The target was a pectinesterase from Cannabaceae, possibly just one domain of it.

Target sequence: MAASSVVIRVAQDGSGDFRTVQDAIDSVPLCNTRRTVIRLSPGIYRQPVYVPKTKNLITLAGLNPEDTVLTWNNTATRIEHHQASRVIGTGTFGCGSTIVEGEDFIAENITFENSSPEGSGQAVAIRVTADRCAFYNCRFLGWQVCPLFLGCKSFAGWIL

Starting minibinder: GAAVELANQDEVGNFIVLTNVPDPDTGELQAVIIVIDIDDPDDIAVAYIDDDGEPGEPVPLDDLPPNTRAAVERALREFDERR

Computed backbone of the complex, before any changes:
Amino acid sequence: MAASSVVIRVAQDGSGDFRTVQDAIDSVPLCNTRRTVIRLSPGIYRQPVYVPKTKNLITLAGLNPEDTVLTWNNTATRIEHHQASRVIGTGTFGCGSTIVEGEDFIAENITFENSSPEGSGQAVAIRVTADRCAFYNCRFLGWQVCPLFLGCKSFAGWIL
Amino acid sequence: GAAVELANQDEVGNFIVLTNVPDPDTGELQAVIIVIDIDDPDDIAVAYIDDDGEPGEPVPLDDLPPNTRAAVERALREFDERR
Repeated sequence: MAASSVVIRVAQDGSGDFRTVQDAIDSVPLCNTRRTVIRLSPGIYRQPVYVPKTKNLITLAGLNPEDTVLTWNNTATRIEHHQASRVIGTGTFGCGSTIVEGEDFIAENITFENSSPEGSGQAVAIRVTADRCAFYNCRFLGWQVCPLFLGCKSFAGWIL
Repeated sequence: GAAVELANQDEVGNFIVLTNVPDPDTGELQAVIIVIDIDDPDDIAVAYIDDDGEPGEPVPLDDLPPNTRAAVERALREFDERR
């Protein structure tokens, strides 16, 4: 792999190329063939995030997970369609705050959060259907109360 | 392919998800997670993820079906080169 990559900067204060993560993702060409690094300045990004299957090889790179947070409040139990054009399906498949369908996805140093209150039904932080997705120094905050998703069990003996 | 959903992981982790690993007996696409130790990237654990999103028991690389082992080893090499 060549050392040069496409780099897109996201900064909520306007110092980067885009102010939002989704605008950066939307700028990536369809049928992307170059590793595209979207660098996130520290901040709390309150929006759903969708990496479509037409946009492979995206890296989301935060500075550190404590300060770089992607958060939204989609749940499986509410019938609200405020993101219908960007969300695949409804119910359990549409409840992720971040949804990744593009292959060869990398995330580094990011907290993925679903901020729905406990008891709001299934509320996952990220849903991945793409092959070959890697996460480095990331964490995932959210709630699951549906029998199908009684919470992702900790890999304590495996991760720790 | 298979889908993986994550929540309730309040400690940081390193891992790779593969969602297009065919079961050699049935052909069904399975999800496999490769967990990489935070402090030692050569220390990995591999498991299948079931339909409830829960990992099974760790499977040694030598015990994986050959196609699955190849996919795991390729992912580890390719992502290491691309970070």

Every structure and effect described here came from a computed prediction of the interface, and nothing was measured.

## Round 1

The edits were E5A, L6V and N8F. Binder Glu5 had formed a salt bridge with target Arg127, Leu6 had rested against target Ile126 and Phe140, and Asn8 had paired backbones with Phe140. The calculation strongly disfavored the trio. No reliable binding arrangement emerged, so no single edit could be blamed.

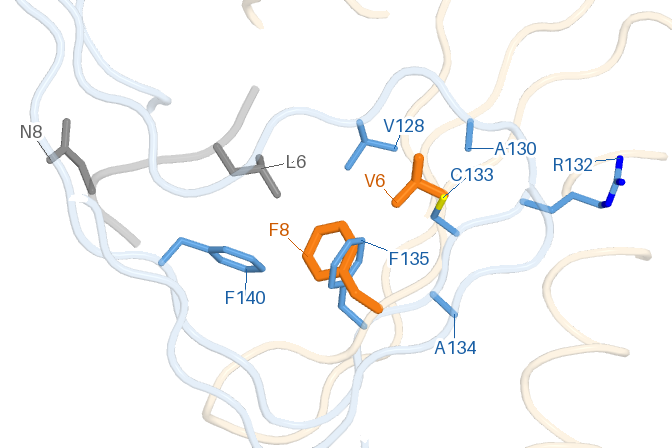
N8F and L6V overlaid on the earlier pose near target Phe135 and Phe140, with old side chains gray, new ones orange and target residues blue. Throughout, dashed lines are the polar contacts of just the one model drawn; the text goes by what most predictions agree on, which may be fewer bonds.

## Round 2

N14Y, L18N and V46W came next. Binder Asn14 had touched target Tyr136 and Asn137, Leu18 had leaned on target Arg132, and Val46 had no lasting partner. This set was heavily disfavored, and the binder's placement became uncertain. Crowding by two new aromatic rings was one possible cause.

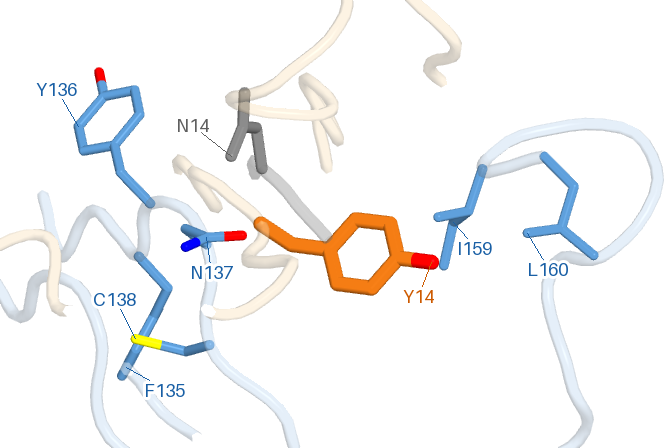
N14Y overlaid on the earlier pose near target Tyr136 and Asn137.

## Round 3

This round combined Q9F, N14Q and N20D. Binder Gln9 had contacted target Phe140, Asn14 target Tyr136 and Asn137, and Asn20 target Asp131. The calculation disfavored it by a wide margin. The binder moved, with Phe9 grazing target Val145, Gln14 meeting Trp143 and Asp20 bonding to the Asn137 backbone. Repulsion between Asp20 and Asp131 may have contributed.

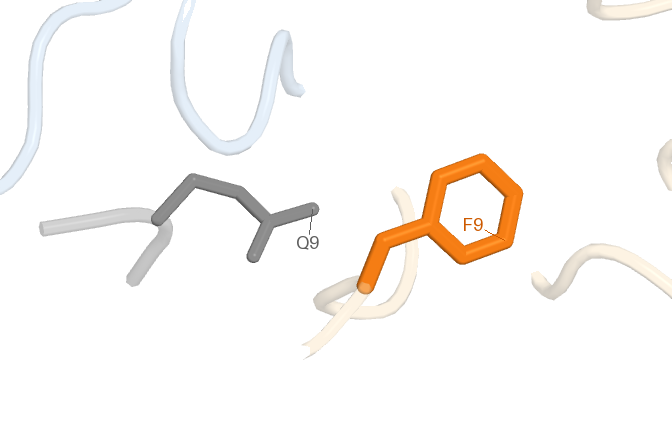
Q9F, with the old binder overlaid on the new pose.

## Round 4

E11G removed a binder loop side chain that had lain against target Leu160. The calculation favored it, and it became the incumbent. Gly11 only brushed target Cys138 and Arg139, but the binder shifted, bringing its Val17 onto target Val128 and its Phe79 onto Tyr136 while some other contacts lapsed. Glycine's flexibility probably let the loop settle differently.

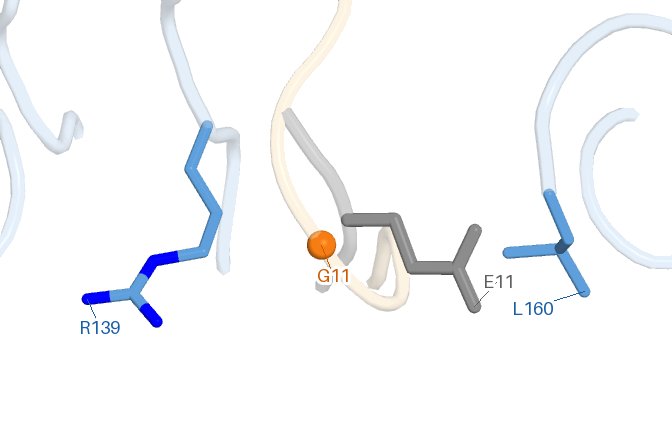
E11G with target Arg139 and Leu160.

## Round 5

N14Q lengthened binder Asn14, which had hydrogen-bonded to the backbone of target Asn137. It was strongly disfavored relative to the incumbent. In the shifted pose, Gln14 rested on target Tyr136 without that bond, though this hardly explained so large an effect.

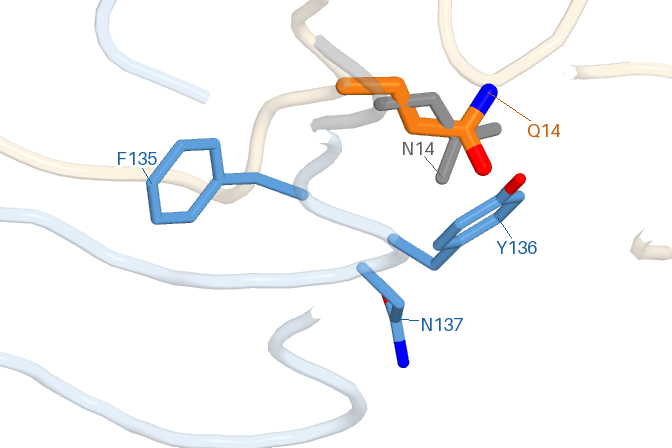
N14Q with target Tyr136 and Asn137.

## Round 6

T19W replaced binder Thr19, which had nestled against target Thr129 and Ala130 and hydrogen-bonded to the backbones of Thr129 and Asp131. The calculation sharply disfavored the swap. Trp19 touched only Asp131, and binder Val17 left target Val128 as the pose moved. The turn there seemed to suit a small side chain with a hydroxyl.

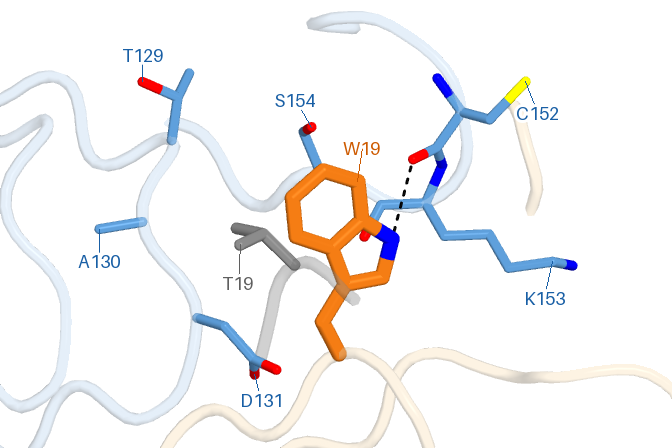
T19W with target Thr129, Ala130 and Asp131.

## Round 7

G13L, T19M and D43Y were tried together. Binder Gly13 had paired backbones with target Asn137 and Cys138, Thr19 had gripped target Thr129 through Asp131, and Asp43 had no regular contact. The combination was strongly disfavored. The binder docked differently, with Leu13 skimming Asn137, Met19 on target Arg132 and Tyr43 unengaged. Losing two sets of hydrogen bonds was a plausible cause.

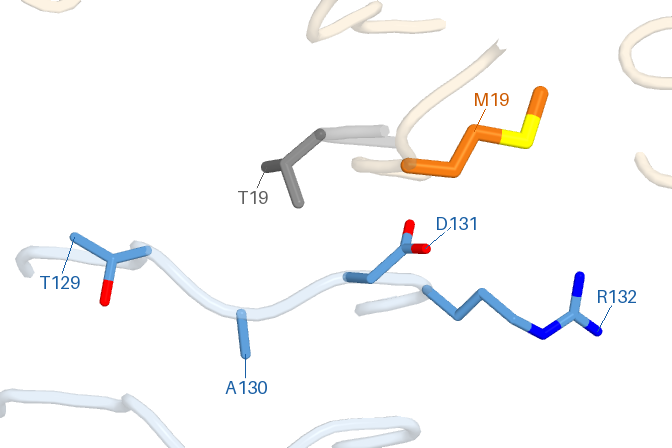
T19M with target Thr129 through Arg132.

## Round 8

N8F was made alone, at the binder residue whose backbone had bonded to target Phe140. The calculation heavily disfavored it and found no dependable pose. Phenylalanine can make the same backbone bond, so its bulky, nonpolar ring was the likelier problem.

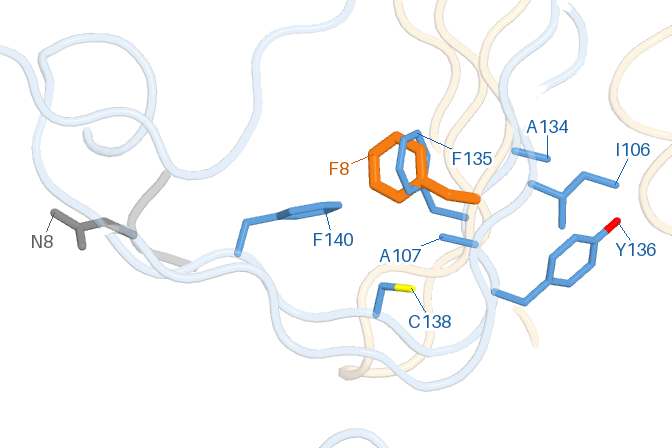
N8F overlaid on the earlier pose near target Phe135, Cys138 and Phe140.

## Round 9

G11E restored the original glutamate, alongside A45P. Binder Gly11 had lightly touched target Cys138 and Arg139, and Ala45 target Phe155. The pair was disfavored by a large margin. Glu11 added no contacts, Pro45 lost Phe155, and binder Phe79 left target Tyr136. Besides the loss of glycine, proline may have disrupted its binder strand, since it lacks a backbone NH.

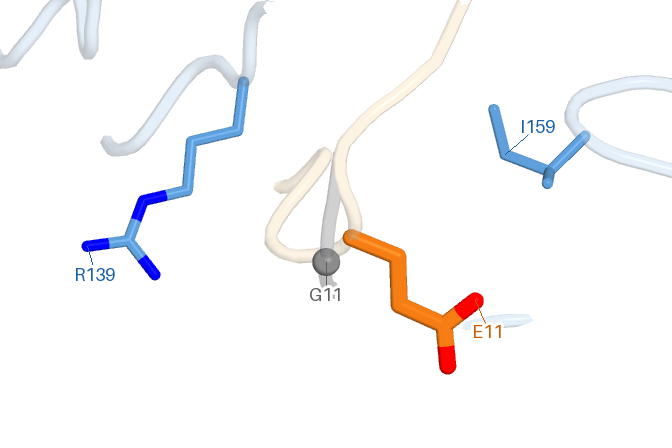
G11E with target Arg139 and Ile159.

## Round 10

L6I and I16L exchanged isomers. Binder Leu6 had sat against target Ile126 and Phe140, while Ile16 had grazed target Cys133 and Ala134. The calculation disfavored this, though less severely than the earlier losing edits. Ile6 kept both partners, and Leu16 took up Ala134 while binder Phe79 lost it. These small differences gave no clear explanation.

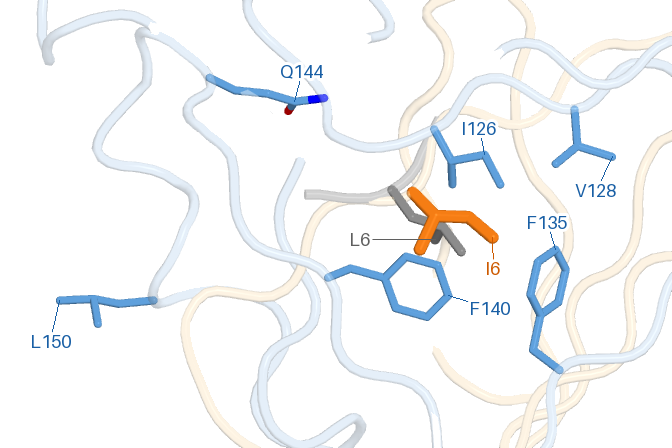
L6I with target Ile126, Phe135 and Phe140.

## Round 11

The edits were N8H, D10P and F79Y. Binder Asn8 had bonded to target Phe140, Asp10 had no consistent partner, and Phe79 had covered target Ala134 and Tyr136. The calculation was essentially indifferent, and the incumbent stayed. His8 lost the backbone bond, Pro10 brushed target Arg139 through Leu141, and Tyr79 added a bond to the target Phe135 backbone. Gains and losses may have canceled.

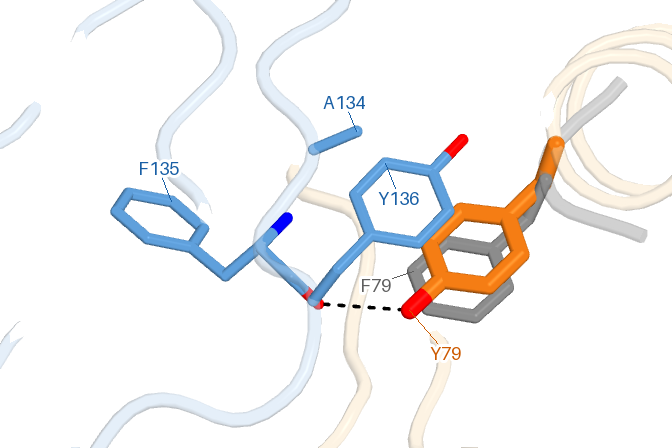
F79Y with target Ala134, Phe135 and Tyr136.

## Round 12

N8G, D10Y and G11Y rebuilt the binder loop. Asn8 had paired with target Phe140, Asp10 had been free, and Gly11 had skimmed target Cys138 and Arg139. The result was strongly disfavored. Tyr11 took over Phe140 and Tyr10 met target Leu141, but Gly8 made no lasting contact and binder Val12 lost three partners. The loop had apparently slipped out of alignment.

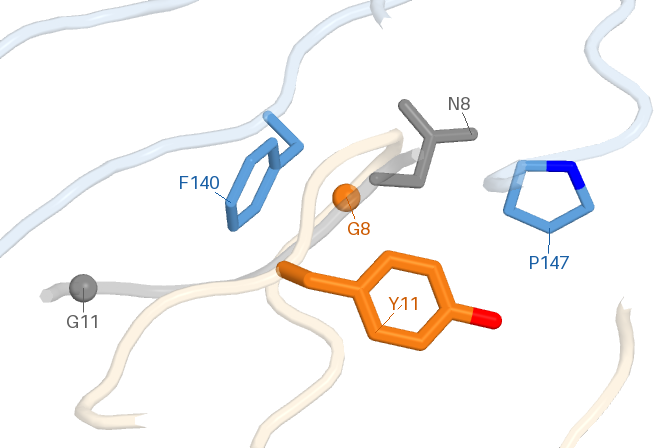
G11Y and N8G with target Phe140 and Pro147, the old binder overlaid on the new pose.

## Round 13

This round brought N14D, F15Y and I38L. Binder Asn14 had bonded to target Asn137, Phe15 had lain against target Phe135 and Phe140, and Ile38 had brushed Asn137. The calculation heavily disfavored them, leaving no trustworthy pose. A new charge or hydroxyl near that aromatic patch might have been costly, but neither was tested alone.

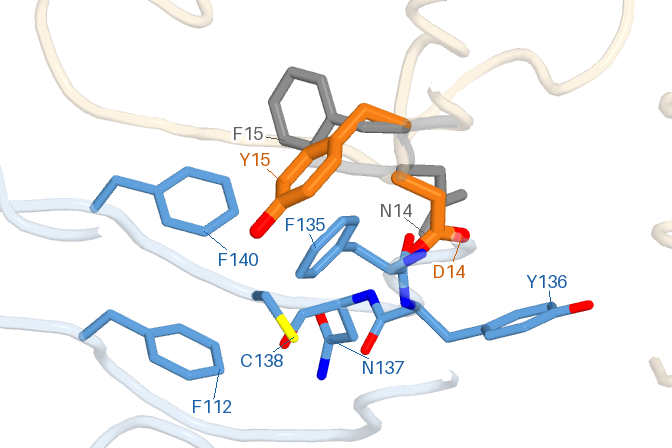
F15Y and N14D overlaid on the earlier pose near target Phe135, Asn137 and Phe140.

## Round 14

N20R was paired with D43N. Binder Asn20 had hydrogen-bonded to target Asp131, and Asp43 had no stable contact. The pair was favored and became the incumbent. Arg20 stayed against Asp131 and reached the target Thr129 backbone, while binder Gly11 and Val12 gained backbone bonds to target Cys138. A positive charge plausibly suited the acidic neighbor, although Asn43, still unengaged, could have helped indirectly.

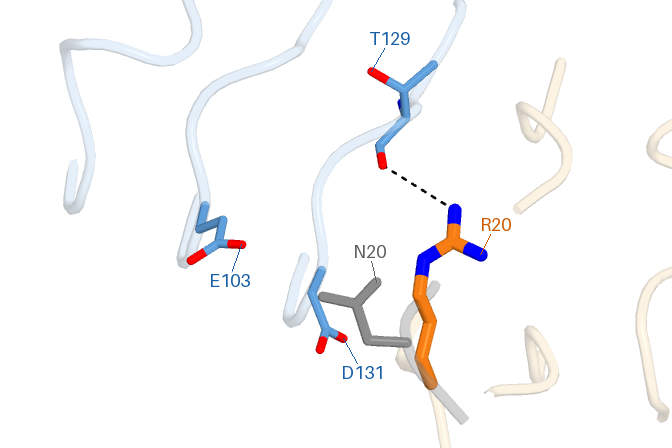
N20R with target Glu103, Thr129 and Asp131.

## Round 15

E5K came with I44L. Binder Glu5 had contacted target Gln122 and Val124 and formed a salt bridge with Arg127, whereas Ile44 had no steady partner. The calculation showed no real preference, so neither edit was kept. Lys5 retained Val124 and bonded to target Thr92, and Leu44 remained unengaged. The salt bridge therefore looked replaceable.

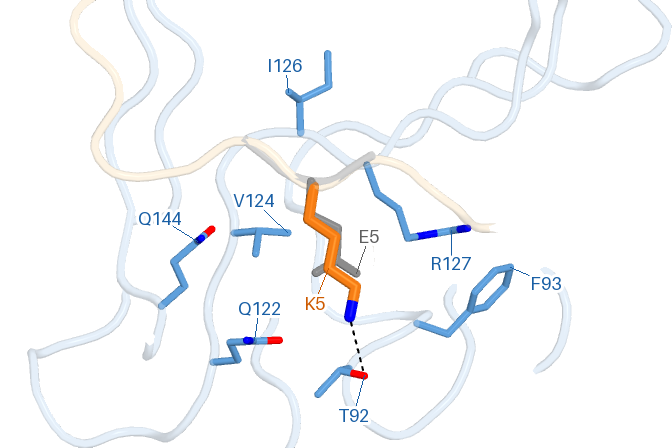
E5K with target Thr92, Val124 and Arg127.

## Round 16

N8F was applied to the new incumbent, whose Asn8 had bonded to the backbones of target Phe140 and Gly142. Once more the calculation strongly disfavored it, with no credible pose. The ring probably still fitted poorly, and it could not replace the amide's hydrogen bonding.

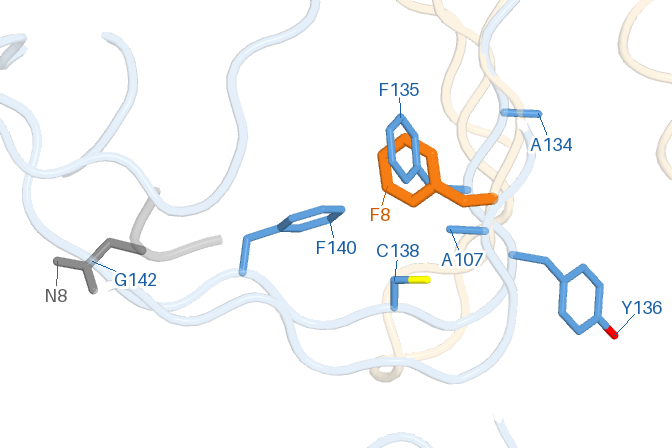
N8F overlaid on the earlier pose near target Phe140 and Gly142.

## Round 17

A7V enlarged binder Ala7, which had touched target Val124. It was neither favored nor disfavored to any real degree, and the incumbent stood. Val7 kept Val124, reached target Gln122 and paired backbones with Gly142. There seemed to be room for valine but little reward.

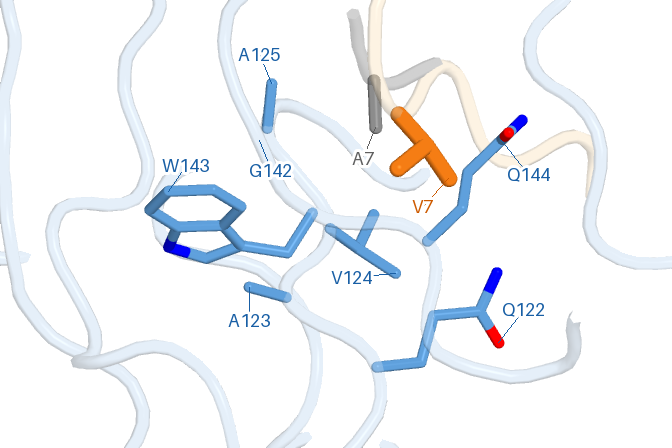
A7V with target Gln122, Val124 and Gly142.

## Round 18

Q9F, N14K and E54R were combined. Binder Gln9 had lain against target Phe140 and Phe155, Asn14 had paired backbones with target Asn137, and Glu54 had no regular partner. The calculation favored the set, which became the incumbent. Phe9 and Lys14 kept the old contacts, while Arg54 bonded to target Gln122 and the Val145 backbone and leaned on Gln144. Aromatic packing and arginine's reach were both plausible contributors. Q9F had also been part of the disfavored round 3, so context evidently mattered.

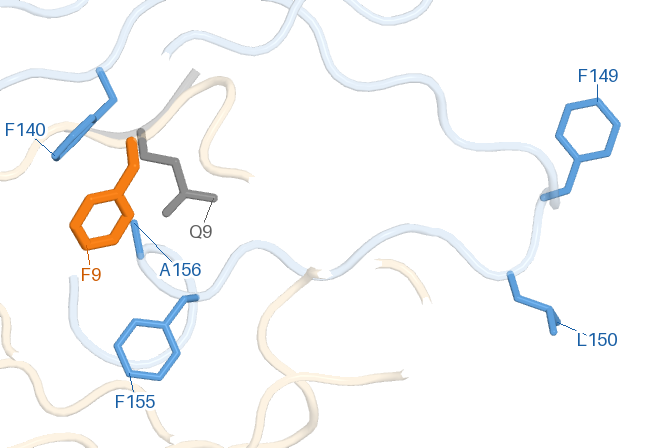
Q9F with target Phe140, Phe149 and Phe155.

## What the predictions favored

The best design came from round 18 and carried Q9F, E11G, N14K, N20R, D43N and E54R. The calculation favored it greatly over the start and was confident in its interface.

Final minibinder: GAAVELANFDGVGKFIVLTRVPDPDTGELQAVIIVIDIDDPDNIAVAYIDDDGRPGEPVPLDDLPPNTRAAVERALREFDERR

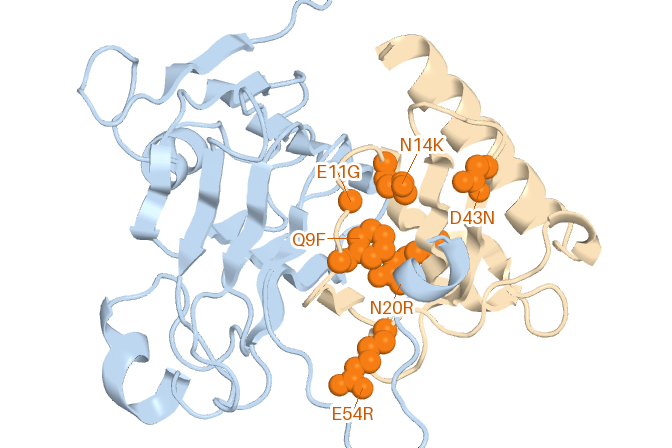
The final complex, with the target pale blue, the binder pale orange and the changed side chains as orange spheres.

Backbone pairing carried much of the modelled interface. Binder Val4 and Leu6 paired with the target strand spanning Ala125 to Val128, and binder residues 9 to 18 ran along target Phe140 back to Arg132. Nonpolar side chains filled in, with binder Leu6 and Phe9 on target Phe140, Ile16 and Leu18 on Phe135, and Val35, Ala45 and Ala47 on the helix bearing Phe155.

The predictions favored glycine at binder position 11 and threonine over tryptophan at 19. They also favored arginine at 20 near target Asp131 and at 54 near Gln122, though only within combined edits. Positions 5 and 7 appeared tolerant, while 14 accepted lysine in combination but not glutamine alone. The clearest things to avoid were phenylalanine at 8, a bulky group at 19 and, less certainly, large side chains at the loop glycines 11 and 13.